Mutating a nanobody against a copper-transporting ATPase

How does a binder grip a surface where glycine and alanine, with little side chain to offer, lie beside long, charged lysine and arginine? That is the problem posed by this site on a copper-transporting ATPase from Streptomyces, where helix, strand and loop present a mixture of nonpolar patches, charges and exposed backbone. Every structure and binding effect described here is predicted by computation, not measured.

The target sequence, which may be one domain of the protein: MTSTVTTPVTPPVSTTYAVAGMSCGHCKATLTRVIGELDGVTSVDVQVGSGRVTVTATTEPDDAAIAEVVDEAGYELTGRV

The starting nanobody: QVQLVESGGGMVQPGGSLRLSCAASGFTSYDNHESWVRRAPGKGPEWVSDISSRIGSIYYADSVKGRFTISRDNAKNTLYLQMNSLKPEDTALYYCVKVEFEGKTATESWGQGTQVTVSS

Co-folded model of the target and the binder:
Amino acid sequence: MTSTVTTPVTPPVSTTYAVAGMSCGHCKATLTRVIGELDGVTSVDVQVGSGRVTVTATTEPDDAAIAEVVDEAGYELTGRV
Amino acid sequence: QVQLVESGGGMVQPGGSLRLSCAASGFTSYDNHESWVRRAPGKGPEWVSDISSRIGSIYYADSVKGRFTISRDNAKNTLYLQMNSLKPEDTALYYCVKVEFEGKTATESWGQGTQVTVSS
């Protein structure tokens, strides 16, 4: 059952990160899954060609948490863009 | 769930050519990637080529650039890999892989693989 009591004080936040080491759809699948499992994340858009990942979440993403799951997946978060 | 069936493998001499096909059936999302992945004896999987349905971007591994060409026939829902100037190092089981994206989910489907053997 999803919560029906949501008071949007702030709109969803989209943050774009640069990620090194991505080459193909497998990388995209892995990053989508590991980032998508983080609390508050509602969508993940991975752009393999540009090495960019856009994370949409209910609150500002935790950059350290993002970096950790990206690193565990075998890639390197190099910063926000 | 997408069903994928590869074909076109076989034995060929060094310098030869082969064209692999991957026929897909079932529902396909707007945002998907189709890939060719090979597994050579004693080696892990290598993602040799990839094409994005959403933005049309194409990827090739350095080991195959200039020799392999990925393409798609949308009317037949079929993915192709044209392999030219084949080397013994290209010997592998070649898989077609399709990953479908929606929101924060990614669904991966694999074919059974088709064997490519390059030897004199």

Numbering runs sequentially along each chain, without an antibody scheme. All mutations are in the binder, mostly tried singly or in pairs within its recognition loops, CDR1, CDR2 and CDR3. Each variant is made from and compared with the reference, the best design so far.

Do H to Y at position 33 and Y to V at position 59 strengthen predicted binding? No, it gets weaker. In the reference, H33 of CDR1 lies against the target's G25 and K28 and hydrogen bonds to that lysine, while Y59 of CDR2 covers the target's S23 and C24. The variant cannot be placed reliably, and neither mutation can be blamed alone.

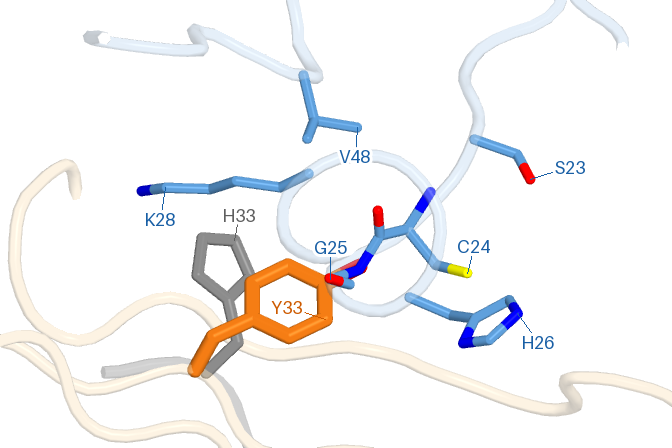
H to Y at position 33, overlaid on the reference pose, with the old side chain gray, the new one orange and target residues, including G25 and K28, blue. In every panel, a dashed line is a polar contact in that particular model; some don't hold up in repeat predictions, and the text doesn't count them.

Would you expect A to E at position 106 to loosen the binder's modelled hold? Yes, it loosens greatly. A106 in CDR3 nestles against the target's helical A29, T32 and R33. Glutamate might seem a partner for that arginine, but no dependable complex emerges, suggesting that a long, charged side chain does not fit here.

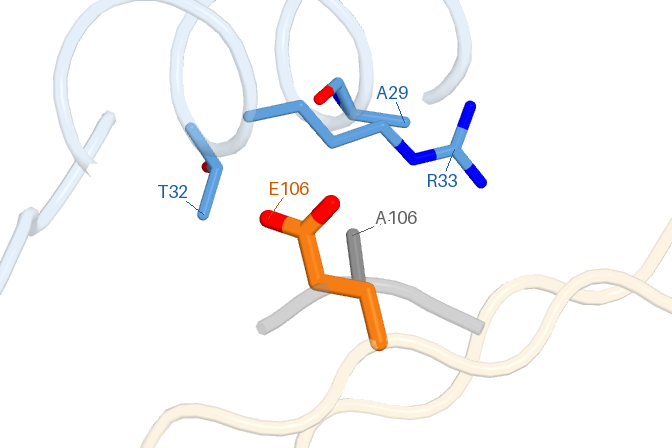
A to E at position 106, overlaid on the reference pose beside target A29, T32 and R33.

Does T to Y at position 107 undermine what the reference already does well? Yes, predicted binding suffers badly. The binder's T107, in CDR3, has no steady contact with the target, and the variant's placement is uncertain, so contacts do not explain the loss.

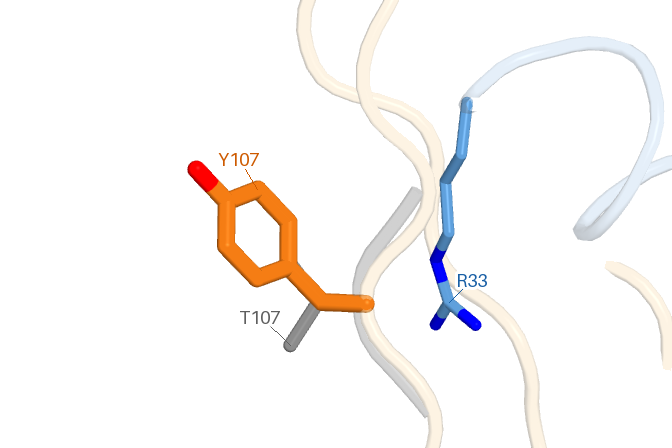
T to Y at position 107, overlaid on the reference pose near target R33.

How would predicted binding shift with D to V at position 50 and K to L at position 104? It would likely weaken sharply. D50 in CDR2 hydrogen bonds to the target's backbone at G25, as K104 in CDR3 does at G36 and V41. Nonpolar side chains cannot make such bonds, which may be why no convincing complex forms, though either mutation could be responsible.

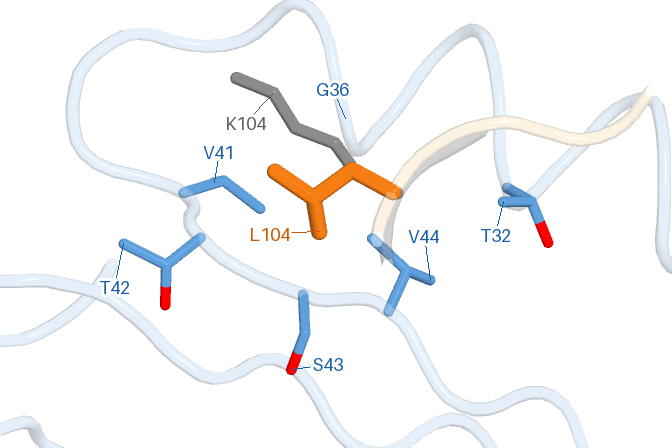
K to L at position 104, overlaid on the reference pose near target G36, V41 and S43.

Do H to N at position 33 and A to W at position 106 strengthen predicted binding? No, it gets much weaker, and the binder's placement becomes unreliable. Asparagine removes the ring resting on the target's G25 and K28, while tryptophan may crowd its A29, T32 and R33. The two effects cannot be separated.

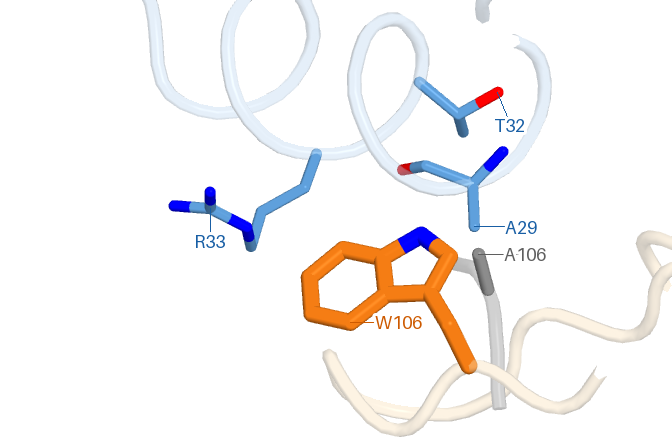
A to W at position 106, with target A29, T32 and R33.

Would you expect R to Y at position 54 and T to I at position 107 to loosen the modelled hold? Yes, severely, leaving no trustworthy arrangement. R54 in CDR2 forms a salt bridge with the target's D45, although it also sits near the target's like-charged K28. Tyrosine gives up that bridge, but the change at binder position 107 could matter too.

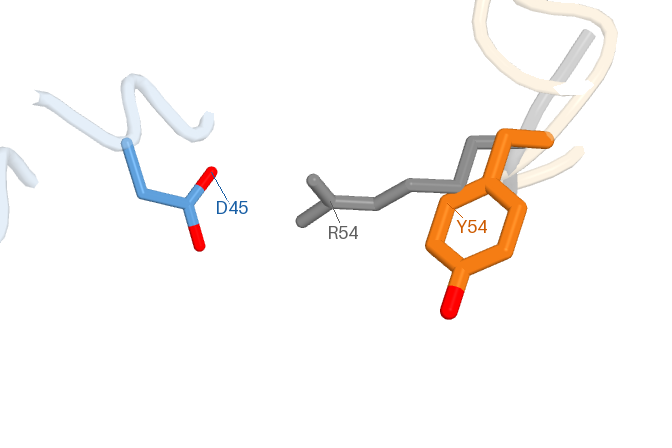
R to Y at position 54, overlaid on the reference pose beside target D45.

Does Y to L at position 59 undermine the reference? Yes, predicted binding falls steeply, with no clear docking position. Leucine is hydrophobic, but its branched shape is probably a poor substitute for a flat ring against the target's S23 and C24.

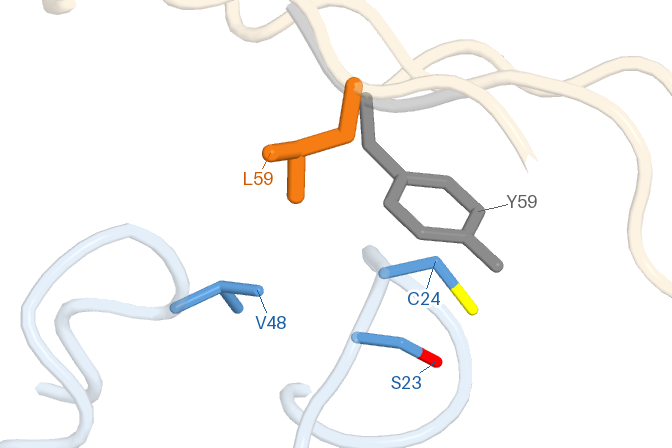
Y to L at position 59, overlaid on the reference pose near target S23, C24 and V48.

How would predicted binding shift with A to V at position 106? It would probably strengthen greatly, and this variant becomes the reference. Valine touches the same target residues, A29, T32 and R33, and its extra methyl groups plausibly fill the space better. The gain comes despite lost hydrogen bonds from this position's backbone to target R33 and from binder H33 to target K28.

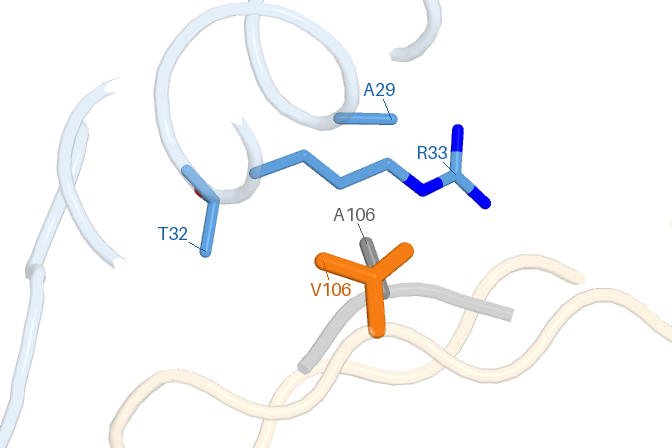
A to V at position 106, with target A29, T32 and R33.

Does F to D at position 101 strengthen predicted binding? No, it gets far weaker. F101 in CDR3 leans on the target's K28, A29 and T32. Aspartate could in principle pair with the lysine, yet the variant has no reliable placement, suggesting that nonpolar coverage matters more here.

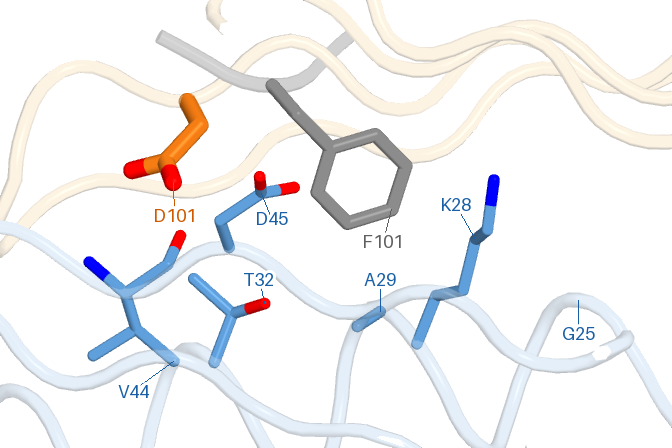
F to D at position 101, with target residues including K28, A29 and T32.

Would you expect V to Y at position 106 to loosen the modelled hold? Yes, it loosens drastically, and the complex becomes uncertain. The space that takes valine among the target's A29, T32 and R33 is probably too small for an aromatic ring.

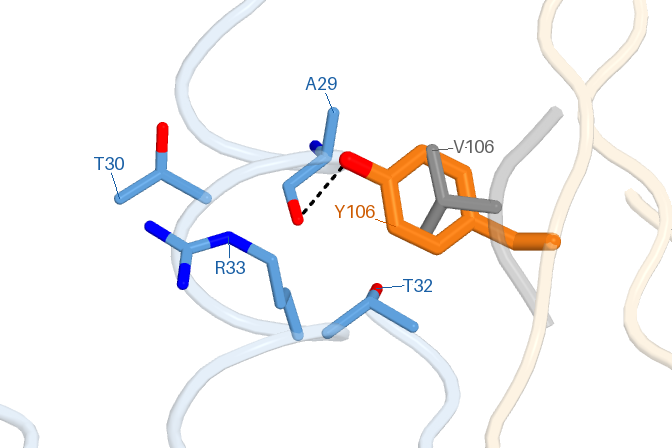
V to Y at position 106, with target A29, T30, T32 and R33.

Do I to F at position 55 and S to D at position 57 undermine the reference? No, they build on its predicted binding, and both are carried forward. In CDR2, I55 only grazes the target's G49, and S57 has no lasting contact. Now F55 rests on target Q47, and D57 hydrogen bonds to the backbone of target G49. Either contact could account for the gain.

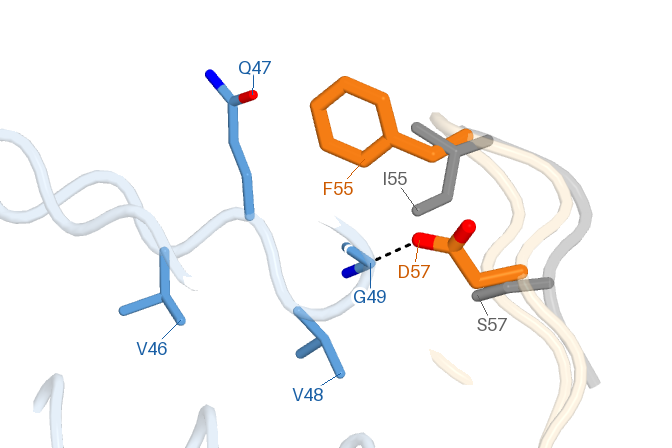
I to F at position 55 and S to D at position 57, with target V46 through G49.

How would predicted binding shift with V to Y at position 99? It would probably strengthen, making this the new reference. V99 in CDR3 hardly reaches the target's A29, whereas tyrosine spreads across its G25, H26 and A29. Covering more of the helix seems to outweigh the lost contact between binder F101 and target T32.

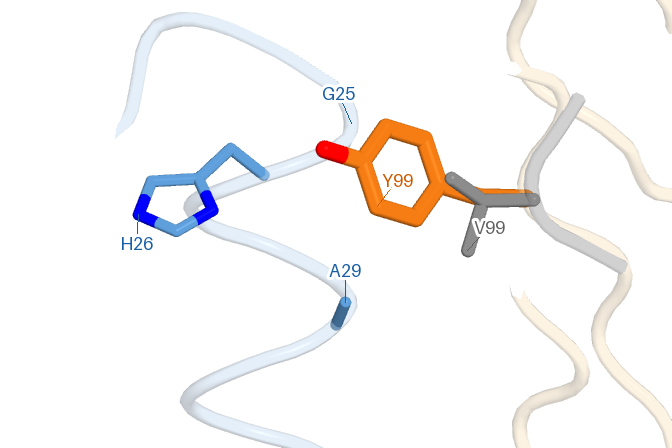
V to Y at position 99, with target G25, H26 and A29.

Do D to F at position 31 and D to E at position 50 strengthen predicted binding? No, it gets much weaker, with no dependable pose. Phenylalanine forfeits the salt bridge from D31 in CDR1 to target K28, and glutamate may be too long to copy binder D50's fit against target C24 and G25. Neither mutation is tested alone.

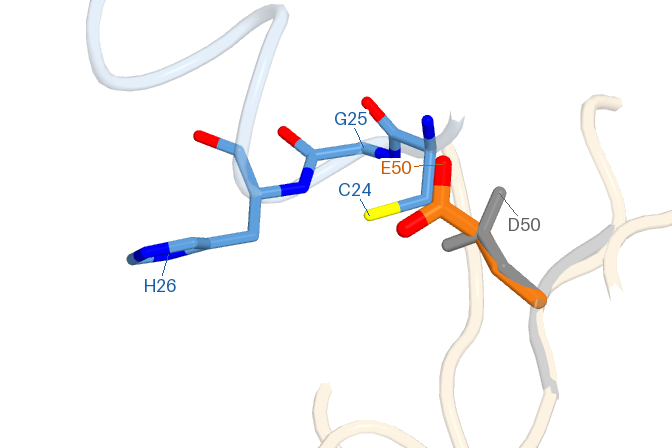
D to E at position 50, overlaid on the reference pose beside target C24, G25 and H26.

Would you expect H to E at position 33 and Y to I at position 99 to loosen the modelled hold? Yes, by a wide margin. In the reference, H33 touches target G25 and K28 and now hydrogen bonds to the G25 backbone, but E33 touches only K28. The binder's I99 keeps target A29 while losing G25 and H26, and binder D50 leaves target C24. Together the mutations appear to uncover this end of the helix.

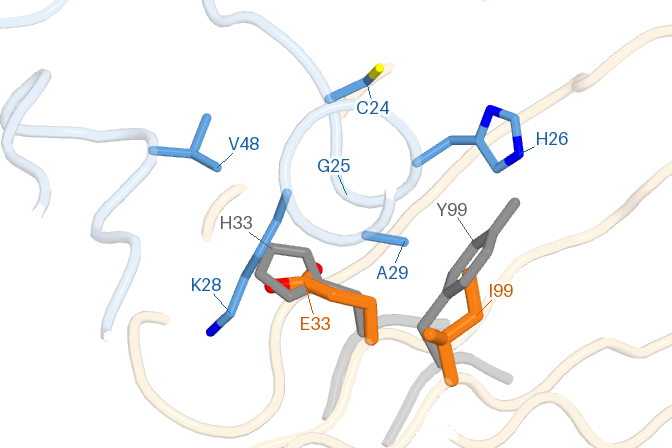
H to E at position 33 and Y to I at position 99, with target residues including G25, H26, K28 and A29.

Does Y to Q at position 59 undermine the reference? Yes, predicted binding drops heavily. Where tyrosine covers the target's S23 and C24, glutamine merely brushes S23. The binder's framework residue W47 also trades target H26 for C24, so the ring may help organize neighboring contacts.

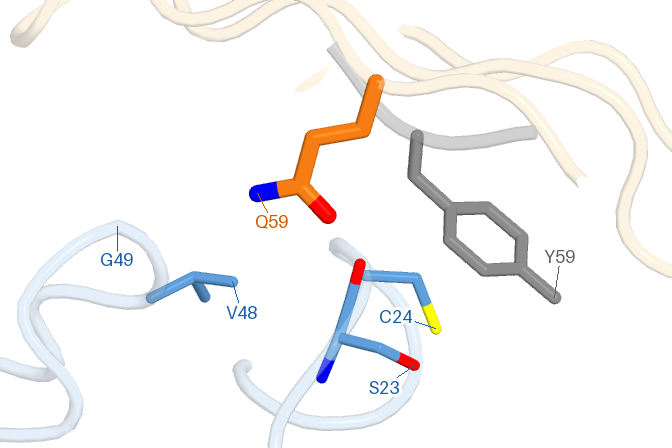
Y to Q at position 59, with target S23, C24, V48 and G49.

How would predicted binding shift with F to S at position 101? It would likely weaken greatly. Without the ring against the target's K28 and A29, no convincing complex emerges. Since neutral serine and charged aspartate both fare badly, lost packing is the likely common cause.

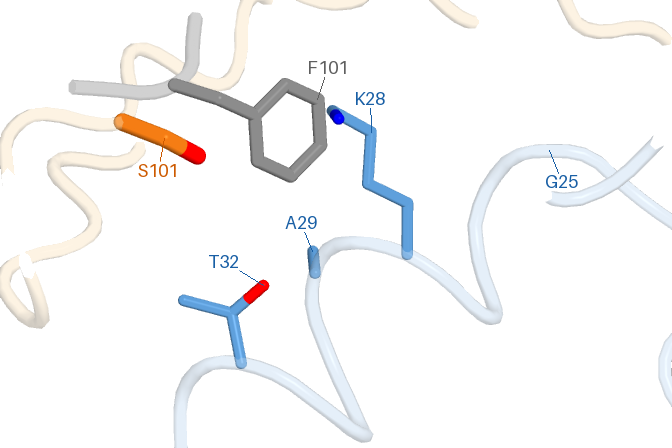
F to S at position 101, with target G25, K28, A29 and T32.

Does F to T at position 55 strengthen predicted binding? No, it stays about the same, and the reference keeps F55. Threonine loses the contact with target Q47 at no evident cost. This hints that binder D57 supplies more of the earlier paired gain, although it is never tested alone.

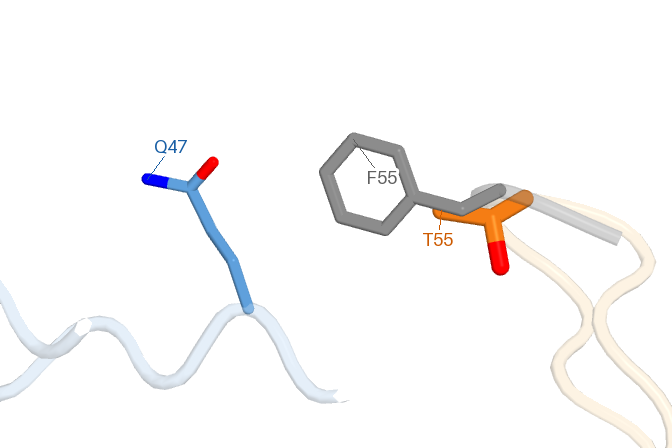
F to T at position 55, with target Q47.

Would you expect H to E at position 33, by itself, to loosen the modelled hold? Yes, it loosens. Glutamate still touches the target's G25 and K28, but loses the backbone hydrogen bond and gains no salt bridge, while binder Y99 slips off target G25. The larger loss when position 99 also becomes isoleucine suggests that tyrosine makes its own contribution.

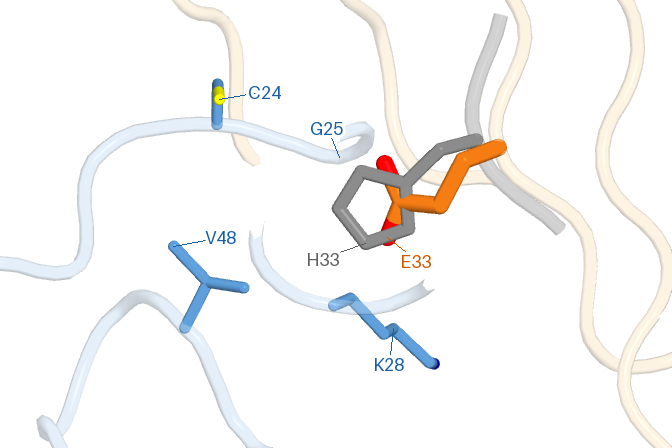
H to E at position 33, with target C24, G25, K28 and V48.

Does Y to W at position 59 undermine the reference? No, predicted binding keeps pace, and tyrosine is retained. Tryptophan covers the target's S23 and C24 as tyrosine does, supporting the inference that this spot favors an aromatic face.

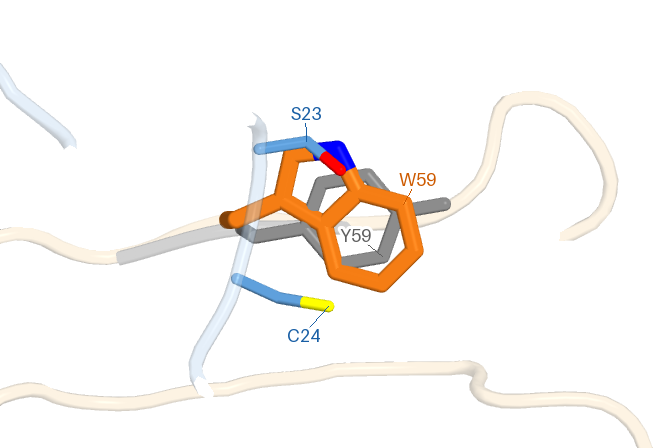
Y to W at position 59, with target S23 and C24.

The best design overall carries I to F at position 55, S to D at position 57, V to Y at position 99 and A to V at position 106. It is predicted to bind far better than the start, with a confidently modelled interface.

Its sequence: QVQLVESGGGMVQPGGSLRLSCAASGFTSYDNHESWVRRAPGKGPEWVSDISSRFGDIYYADSVKGRFTISRDNAKNTLYLQMNSLKPEDTALYYCVKYEFEGKTVTESWGQGTQVTVSS

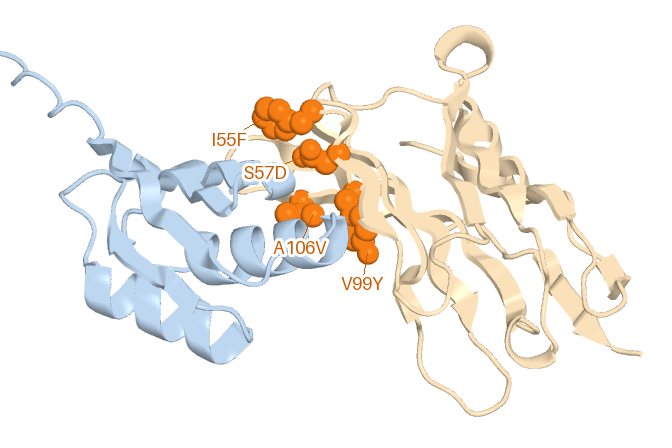
The whole final complex, with the target pale blue, the binder pale orange and side chains that differ from the start as orange spheres.

For this target, the predictions favor closely fitted coverage of the helix and adjoining loop. That means a compact, nonpolar valine at binder position 106 against target A29, T32 and R33, together with rings elsewhere: Y99 over target G25, H26 and A29, F101 over target K28 and A29, and tyrosine or tryptophan at position 59 over target S23 and C24. Histidine is favored at binder position 33, while position 55 is more forgiving.

Around this core, the favored model has the binder's H33, D50, D57, G103 and K104 hydrogen bonding to target backbone. The binder's D31, R54 and E108 form salt bridges with the target's K28, D45 and R33, respectively, though most of these polar contacts are not tested individually.

The predictions argue against bulky rings or glutamate at binder position 106, nonaromatic replacements at positions 59 and 101, and tyrosine at position 107. They also caution against adding an acid simply because a target lysine or arginine is nearby: at binder positions 33, 101 and 106, fit appears to count for more than opposite charge.